Researcher: The target is a glutaminase from Agrococcus, with this sequence: MSDDAVDGVRAAIADAVRRLAAAGAREEWLGEVVVPRRVLGVGRPPRIDRRGTVWRVGTLLIARDGAVHATGTTTRVTDPGRPQGLTASVELRRAERAAALAGGFALGEVVNHGTAPIAIDASLVDAPADAVLAIRDGVAWVRWGRTPAERTRLDAYLADQLDLLEHPPQGA

The starting design is a 66-residue minibinder: MTEREKMDKTKRELEAVWAAARSHFGDADGGPDRSVGQVEAAKRNEARAFHILHQQYEAIREYDAQ

This is the structural model for those sequences.
């Protein structure tokens, strides 16, 4: 039954939270890009607001309360410097750093933003082919790559990911 | 070296590759001029490095189960 598979995912996430918390595994910030309302007809620059912390487990972000998100953009907060007229892609990354500073993140902090919440419920059965987490024929799958075929069973994915995060190899 | 010892050596090498890819994605020096494309490539690189490592873990488990 699909309810059994959903319960299995909930149990796997709860187990992951227990293990990562007990190991003191490294957390990263979760943030939301906010574009402030205009003030006196003047647009305000975006900022990244703090929304909590997560463990980054491959393509999944897992919060201490068990909330799960698909990964988005990761920004390490460094001094953005001045605009240099580089490509739009480079200037966008500079703007993301500036937004993180405007949100009060310290230099050196890592913030995950542009993420997508994943509801752990029966909707996983109907998840689209490109979903990061889906249930198909009673089995939960995590997409690690760009295509739907680049997926691994959730239980196998978490087993090895959690072992690495609990016992990081040299310098990780 | 025995076959099993070679598998362990490959595992340790792949673990080092994964750790480097993960560090680069969350890189401490954060290269101030990293583009959106460079961040996405680093994300894919970490994901692929883990997949290859996961396959090595499976190969070792299969070998040990013989």
């Amino acid at each position: 039954m699909s309810d059994d598979a959903v319960d299995g995912v909930r149990a796997a996430i709860a187990d992951a939270v227990r293990r990562l918390a007990a190991a003191g595994a490294r957390e990263e910030w979760l943030g939301e890009v906010v574009v402030p309302r205009r003030v006196l007809g003047v647009g305000r620059p975006p900022r990244i607001d703090r929304r909590g912390t997560v463990w980054r487990v491959g393509t999944l972000l897992i919060a201490r309360d068990g909330a799960v998100h698909a990964t988005g953009t990761t920004t390490r907060v460094t001094d953005p410097g001045r605009p240099q007229g580089l490509t739009a892609s480079v200037e966008l990354r500079r703007a993301e750093r500036a937004a993180a500073l405007a949100g009060g993140f310290a230099l050196g902090e890592v913030v995950n933003h542009g993420t997508a919440p994943i509801a752990i419920d029966a909707s996983l059965v109907d998840a689209p082919a490109d979903a990061v987490l889906a249930i198909r024929d009673g089995v939960a799958w995590v997409r690690w790559g760009r295509t739907p075929a680049e997926r691994t069973r959730l239980d196998a994915y978490l087993a090895d990911q959690l072992d690495l995060l609990e016992h990081p190899p040299q310098g990780a | 070296m025995t076959e099993r010892e070679k598998m362990d050596k490959t595992k340790r090498e792949l673990e080092a590759v994964w750790a480097a890819a993960r560090s680069h994605f969350g890189d401490a020096d954060g290269g101030p001029d990293r583009s959106v494309g460079q961040v996405e490539a680093a994300k894919r690189n970490e994901a692929r490095a883990f997949h290859i490592l996961h396959q090595q873990y499976e190969a070792i488990r299969e070998y040990d189960a013989q």

Where does it sit?

Modeller: Its two helices and their connecting loop cover a site running from the target's Arg56, Arg76 and Arg93 to Trp144, a helix bearing Asp160 and Leu164, and the tail around Pro169. All the structures and changes in binding here are computed, not measured.

Researcher: What happens with serine in place of the binder's Asp29?

Modeller: Predicted affinity increases. Asp29, in the first helix, only grazes the target's Arg76, while serine lightly touches both Arg76 and Arg93. Elsewhere, the binder's His54 gains contact with the target's Thr152. A small, neutral residue may fit better here, though such light contacts do not settle the reason. This mutant becomes the parent, on which further changes are made.

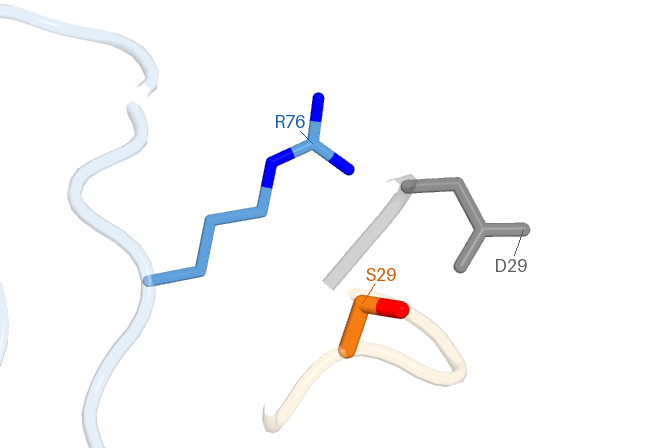
Serine (orange) in place of Asp29 (gray), with the target's Arg76 (blue) and the old binder laid onto the new pose. Dashes in these pictures mark polar contacts in a single prediction; some don't hold up in repeat predictions, and the text doesn't count them.

Researcher: And histidine in place of Glu40, in the second helix?

Modeller: That scores far below the parent. Neither residue has a steady contact with the target, so the effect may be indirect. The binder's Val36 loses its backbone hydrogen bond to the target's Ser89 and its packing against Arg93, and the binder's His54 leaves Thr152.

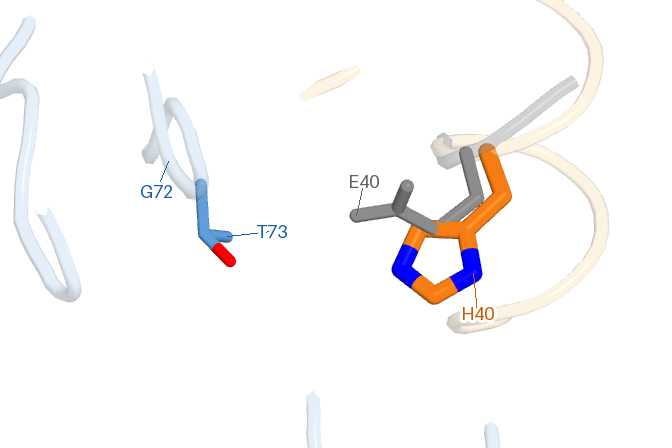
Histidine in place of Glu40, with the target's Gly72 and Thr73.

Researcher: What about asparagine in place of His51?

Modeller: Predicted affinity decreases sharply. His51, in the second helix, rests against the target's Trp144, whereas asparagine finds no lasting partner. The histidine ring probably offers the tryptophan a flat surface that a small amide cannot match.

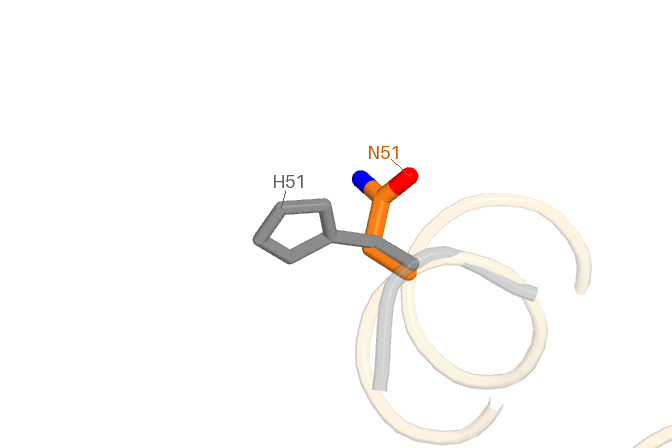
Asparagine in place of His51, with the old binder laid onto the new pose.

Researcher: How does lysine in place of Ala28 fare?

Modeller: The modelled interface deteriorates badly. Ala28, late in the first helix, makes a backbone hydrogen bond to the target's Arg93, but lysine holds no steady contact. The pose shifts, separating the binder's Val36 from the target's Ser89 and Arg93, and the binder's Lys43 from the target's Thr71. A long, positive side chain may be unwelcome on this arginine-rich surface.

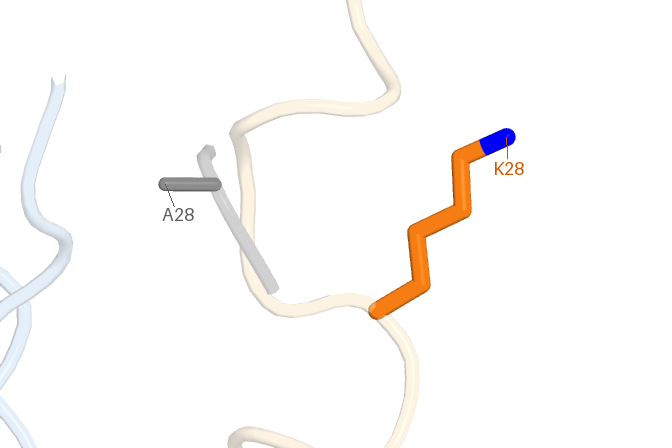
Lysine in place of Ala28, with the old binder laid onto the new pose.

Researcher: And serine in place of His51?

Modeller: Predicted affinity is much lower than the parent's. Serine still touches the target's Trp144, so loss of that contact cannot be the whole explanation. Taken with the asparagine mutant, this suggests that the size and shape of the ring matter.

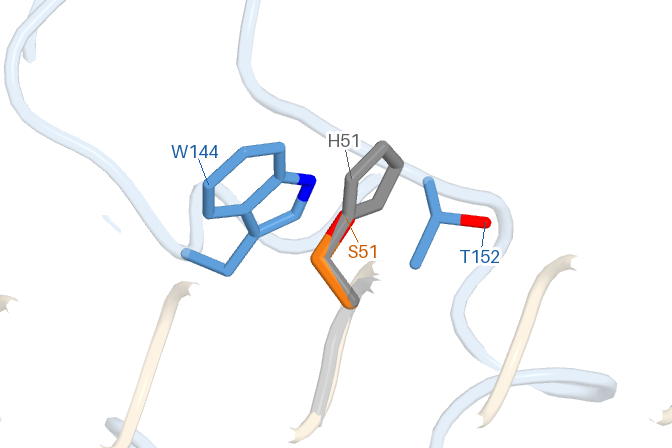
Serine in place of His51, with the target's Trp144 and Thr152.

Researcher: What does threonine in place of Lys43 do?

Modeller: It scores far below the parent. From the second helix, lysine hydrogen-bonds to the target's Thr71 and the backbone of Gly72. Threonine makes neither bond, presumably because it is too short to reach that loop. The binder's Val36 also loses the target's Leu92, while its His54 trades packing against the target's Thr152 for Asp160.

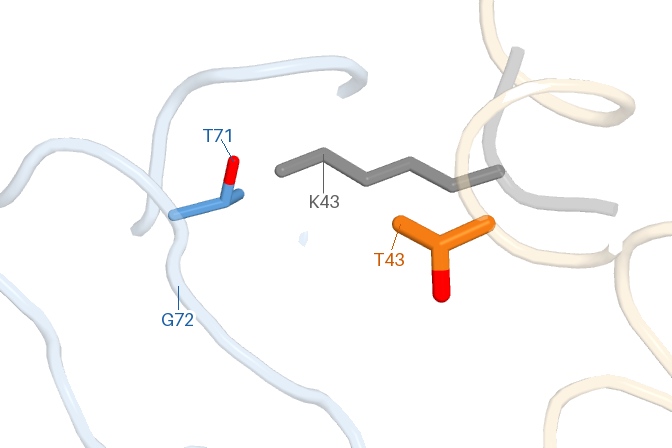
Threonine in place of Lys43, with the target's Thr71 and Gly72.

Researcher: What about histidine in place of Phe50?

Modeller: Predicted affinity decreases greatly. Phe50, in the second helix, nestles against the target's Tyr157, Asp160, Gln161 and Leu164, whereas histidine merely brushes Trp144. The binder shifts, gaining contacts that include a salt bridge from its Lys11 to the target's Asp163, but its Glu15 and Trp18 leave the target's Pro169 and its Phe25 leaves Arg56. The smaller, more polar ring seems a poor substitute for a hydrophobic one.

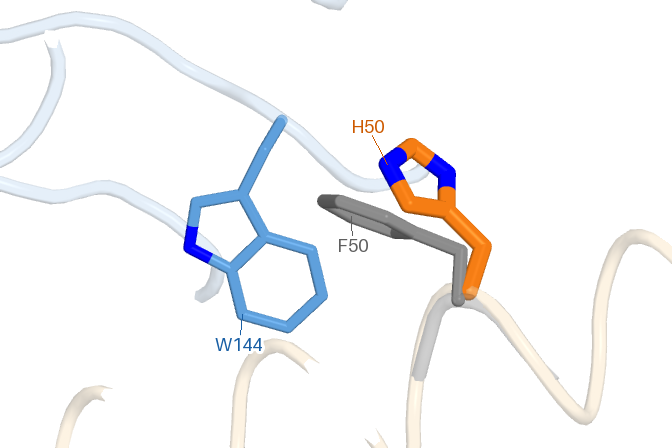
Histidine in place of Phe50, with the target's Trp144 and the old binder laid onto the new pose.

Researcher: And phenylalanine in place of Trp18, in the first helix?

Modeller: Predicted affinity is about the same. Tryptophan lies against the target's Leu164 and Pro169, and phenylalanine keeps only Leu164. A close approach of like charges, the binder's Arg22 and the target's Arg56, also disappears. The smaller ring appears adequate, but the parent keeps tryptophan.

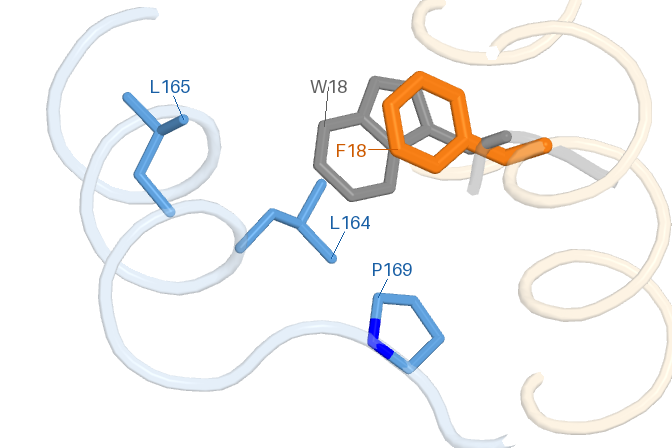
Phenylalanine in place of Trp18, with the target's Leu164, Leu165 and Pro169.

Researcher: How does tyrosine in place of Asp27 compare?

Modeller: The modelled interface deteriorates markedly. Asp27, in the first helix, forms a salt bridge with the target's Arg76, and the uncharged tyrosine makes no stable contact. The binder's Glu15 and Lys43 also lose the target's Pro169 and Thr71, respectively. Losing the charge pair is a likely cause.

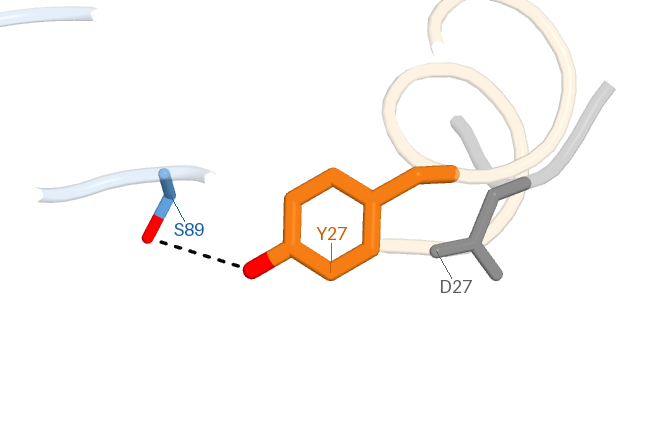
Tyrosine in place of Asp27, with the target's Ser89 and the old binder laid onto the new pose.

Researcher: And isoleucine in place of Asp27?

Modeller: It scores far below the parent. This mutant cannot be placed reliably on the target, so its contacts are unknown. Like tyrosine, isoleucine cannot form a salt bridge with the target's Arg76, which fits a preference for aspartate here.

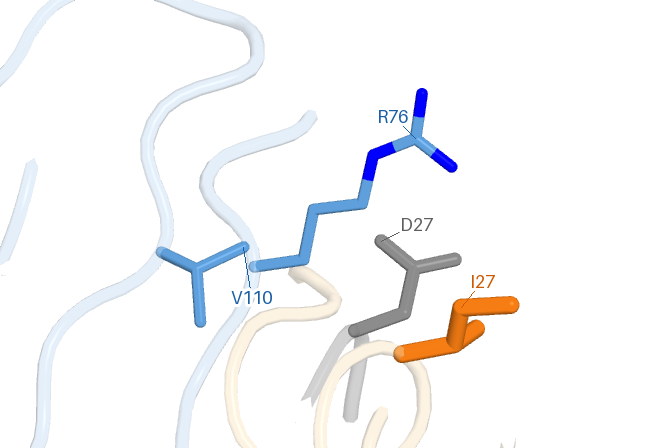
Isoleucine in place of Asp27, laid onto the parent's pose, with the target's Arg76 and Val110.

Researcher: What about tyrosine in place of Gly26?

Modeller: Predicted affinity is higher. In the parent, this first-helix glycine has no steady contact. Tyrosine lies against the target's Arg26, Glu28 and Val110, hydrogen-bonds to Glu28, and makes a backbone hydrogen bond to Arg76. Its ring and hydroxyl plausibly use a surface that glycine leaves empty. Elsewhere, the target's Arg56 loses both its salt bridge with the binder's Glu46 and its like-charge approach to Arg22, and the binder's Val36 leaves the target's Leu92. This mutant, carrying Ser29 and Tyr26, becomes the parent.

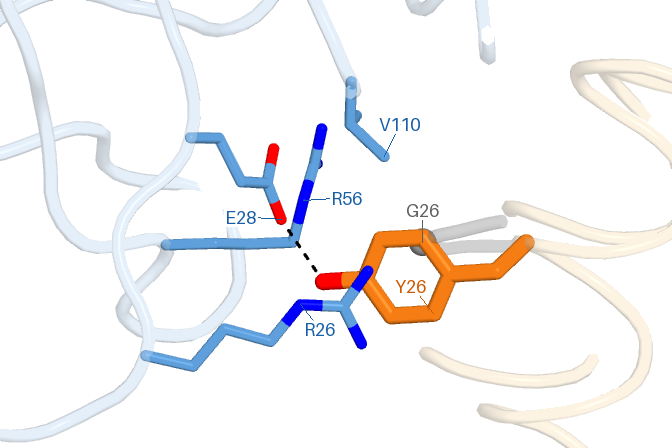
Tyrosine in place of Gly26, with the target's Arg26, Glu28, Arg56 and Val110.

Researcher: What comes of tyrosine in place of Ser35, in the loop?

Modeller: It scores about level with the parent. Serine skims the target's Ser89, Val90 and Arg93, and tyrosine settles against nothing. The binder's Gly31, Pro32 and Asp33 gain contacts with the target's Arg97, Val90 and Ser89, respectively, while its Val36 loses Ser89 and Arg93. These may cancel out, and Ser35 stays.

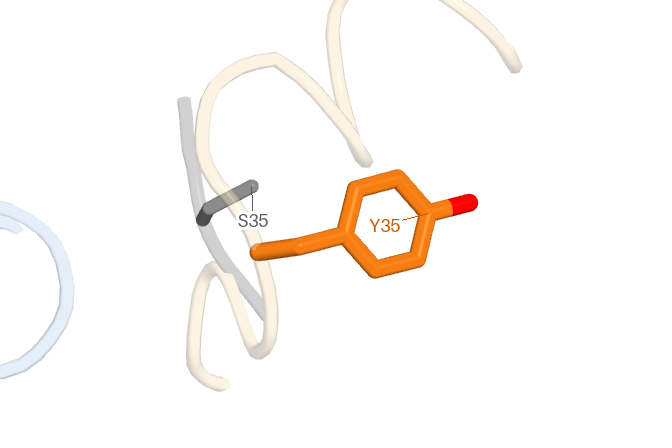
Tyrosine in place of Ser35, with the old binder laid onto the new pose.

Researcher: And aspartate in place of Arg44, in the second helix?

Modeller: Predicted affinity is essentially unchanged. Arg44 lies against the target's Arg146 despite their like charges. Aspartate keeps the contact and forms a salt bridge, and the binder's Ala19 gains the target's Pro169. The contacts do not explain why this brings no benefit. The change is not carried forward.

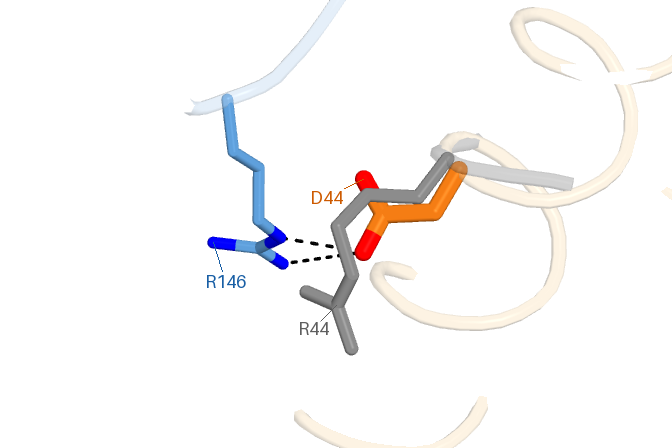
Aspartate in place of Arg44, with the target's Arg146.

Researcher: How about aspartate in place of Gly30?

Modeller: Predicted affinity decreases. Gly30 ends the first helix with a backbone hydrogen bond to the target's Thr78. Aspartate presses against Arg76 and Thr78 without that bond. The binder's Asp27 also loses its backbone hydrogen bond to the target's Arg76, and its Ser29 leaves Thr74. Even with a complementary charge, a side chain here may obstruct the backbone's close approach.

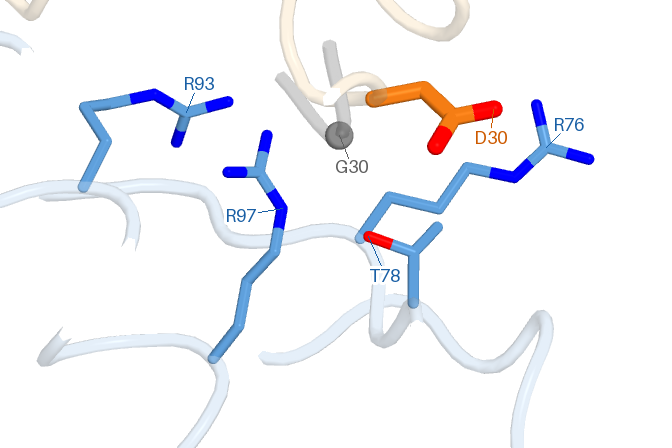
Aspartate in place of Gly30, with the target's Arg76, Thr78, Arg93 and Arg97.

Researcher: What does alanine in place of Arg22 do?

Modeller: It scores far below the parent. Arg22, in the first helix, has only glancing contact with the target's Arg56, Leu165 and Ala172, yet the alanine mutant has no dependable predicted position. Those contacts do not account for so large an effect.

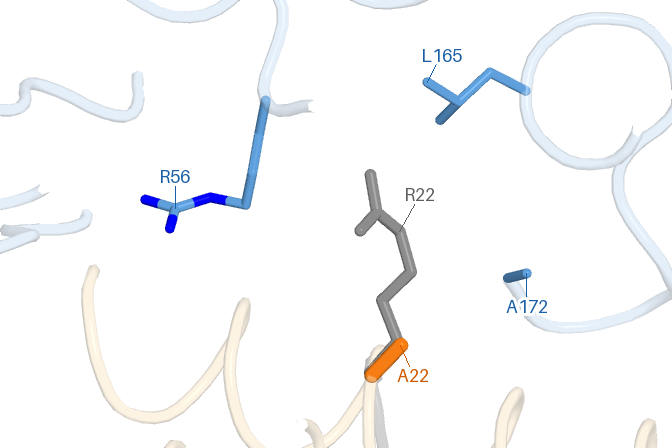
Alanine in place of Arg22, laid onto the parent's pose, with the target's Arg56, Leu165 and Ala172.

Researcher: And serine in place of Arg34?

Modeller: The modelled interface holds about steady. Arg34, in the loop, makes a backbone hydrogen bond to the target's Arg93, while serine just grazes Val90 and Arg93. The binder's Gly31 gains a backbone hydrogen bond to the target's Arg97, which may compensate. The parent keeps arginine.

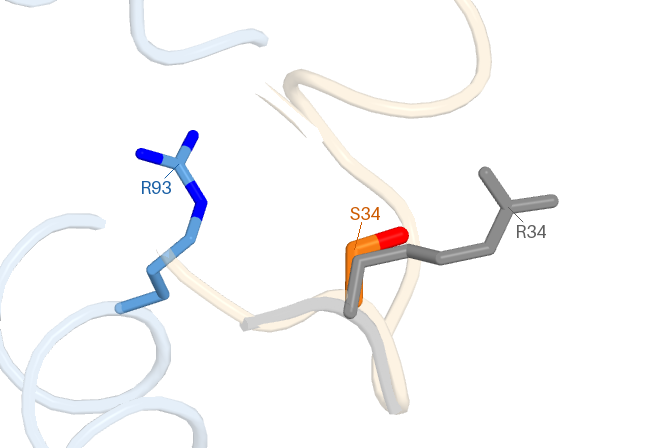
Serine in place of Arg34, with the target's Arg93.

Researcher: Which design ranks highest overall?

Modeller: The one with serine in place of Asp29 and tyrosine in place of Gly26, whose predicted affinity is far higher than the starting design's. Its interface is predicted with confidence, and its sequence is: MTEREKMDKTKRELEAVWAAARSHFYDASGGPDRSVGQVEAAKRNEARAFHILHQQYEAIREYDAQ

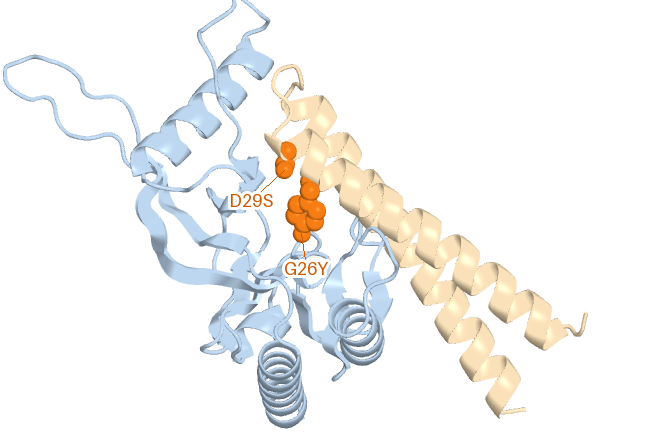
The whole final complex, with the target pale blue, the binder pale orange and the side chains that differ from the start, Tyr26 and Ser29, as orange spheres.

Researcher: What does this target want from a binder?

Modeller: On the binder's second helix, the predictions favor a hydrophobic ring at Phe50 against the target's Tyr157 and Leu164, the histidine ring at His51 against Trp144, and a long hydrogen-bond donor at Lys43 reaching Thr71 and Gly72.

Late in the first helix, they favor a large ring with a polar tip at Tyr26, beside the target's Glu28 and Val110, and aspartate at position 27, near Arg76. Small residues at the binder's Ala28, Ser29 and Gly30 seem to allow backbone hydrogen bonds with the target's Arg76, Thr78 and Arg93.

They disfavor lysine at binder position 28, aspartate at 29 or 30, and the smaller polar replacements at 43, 50 and 51. They also favor keeping Arg22 and Glu40, although neither has much direct contact. Binder positions 18, 34, 35 and 44 each tolerate the one alternative examined, without a predicted gain even where a new salt bridge forms.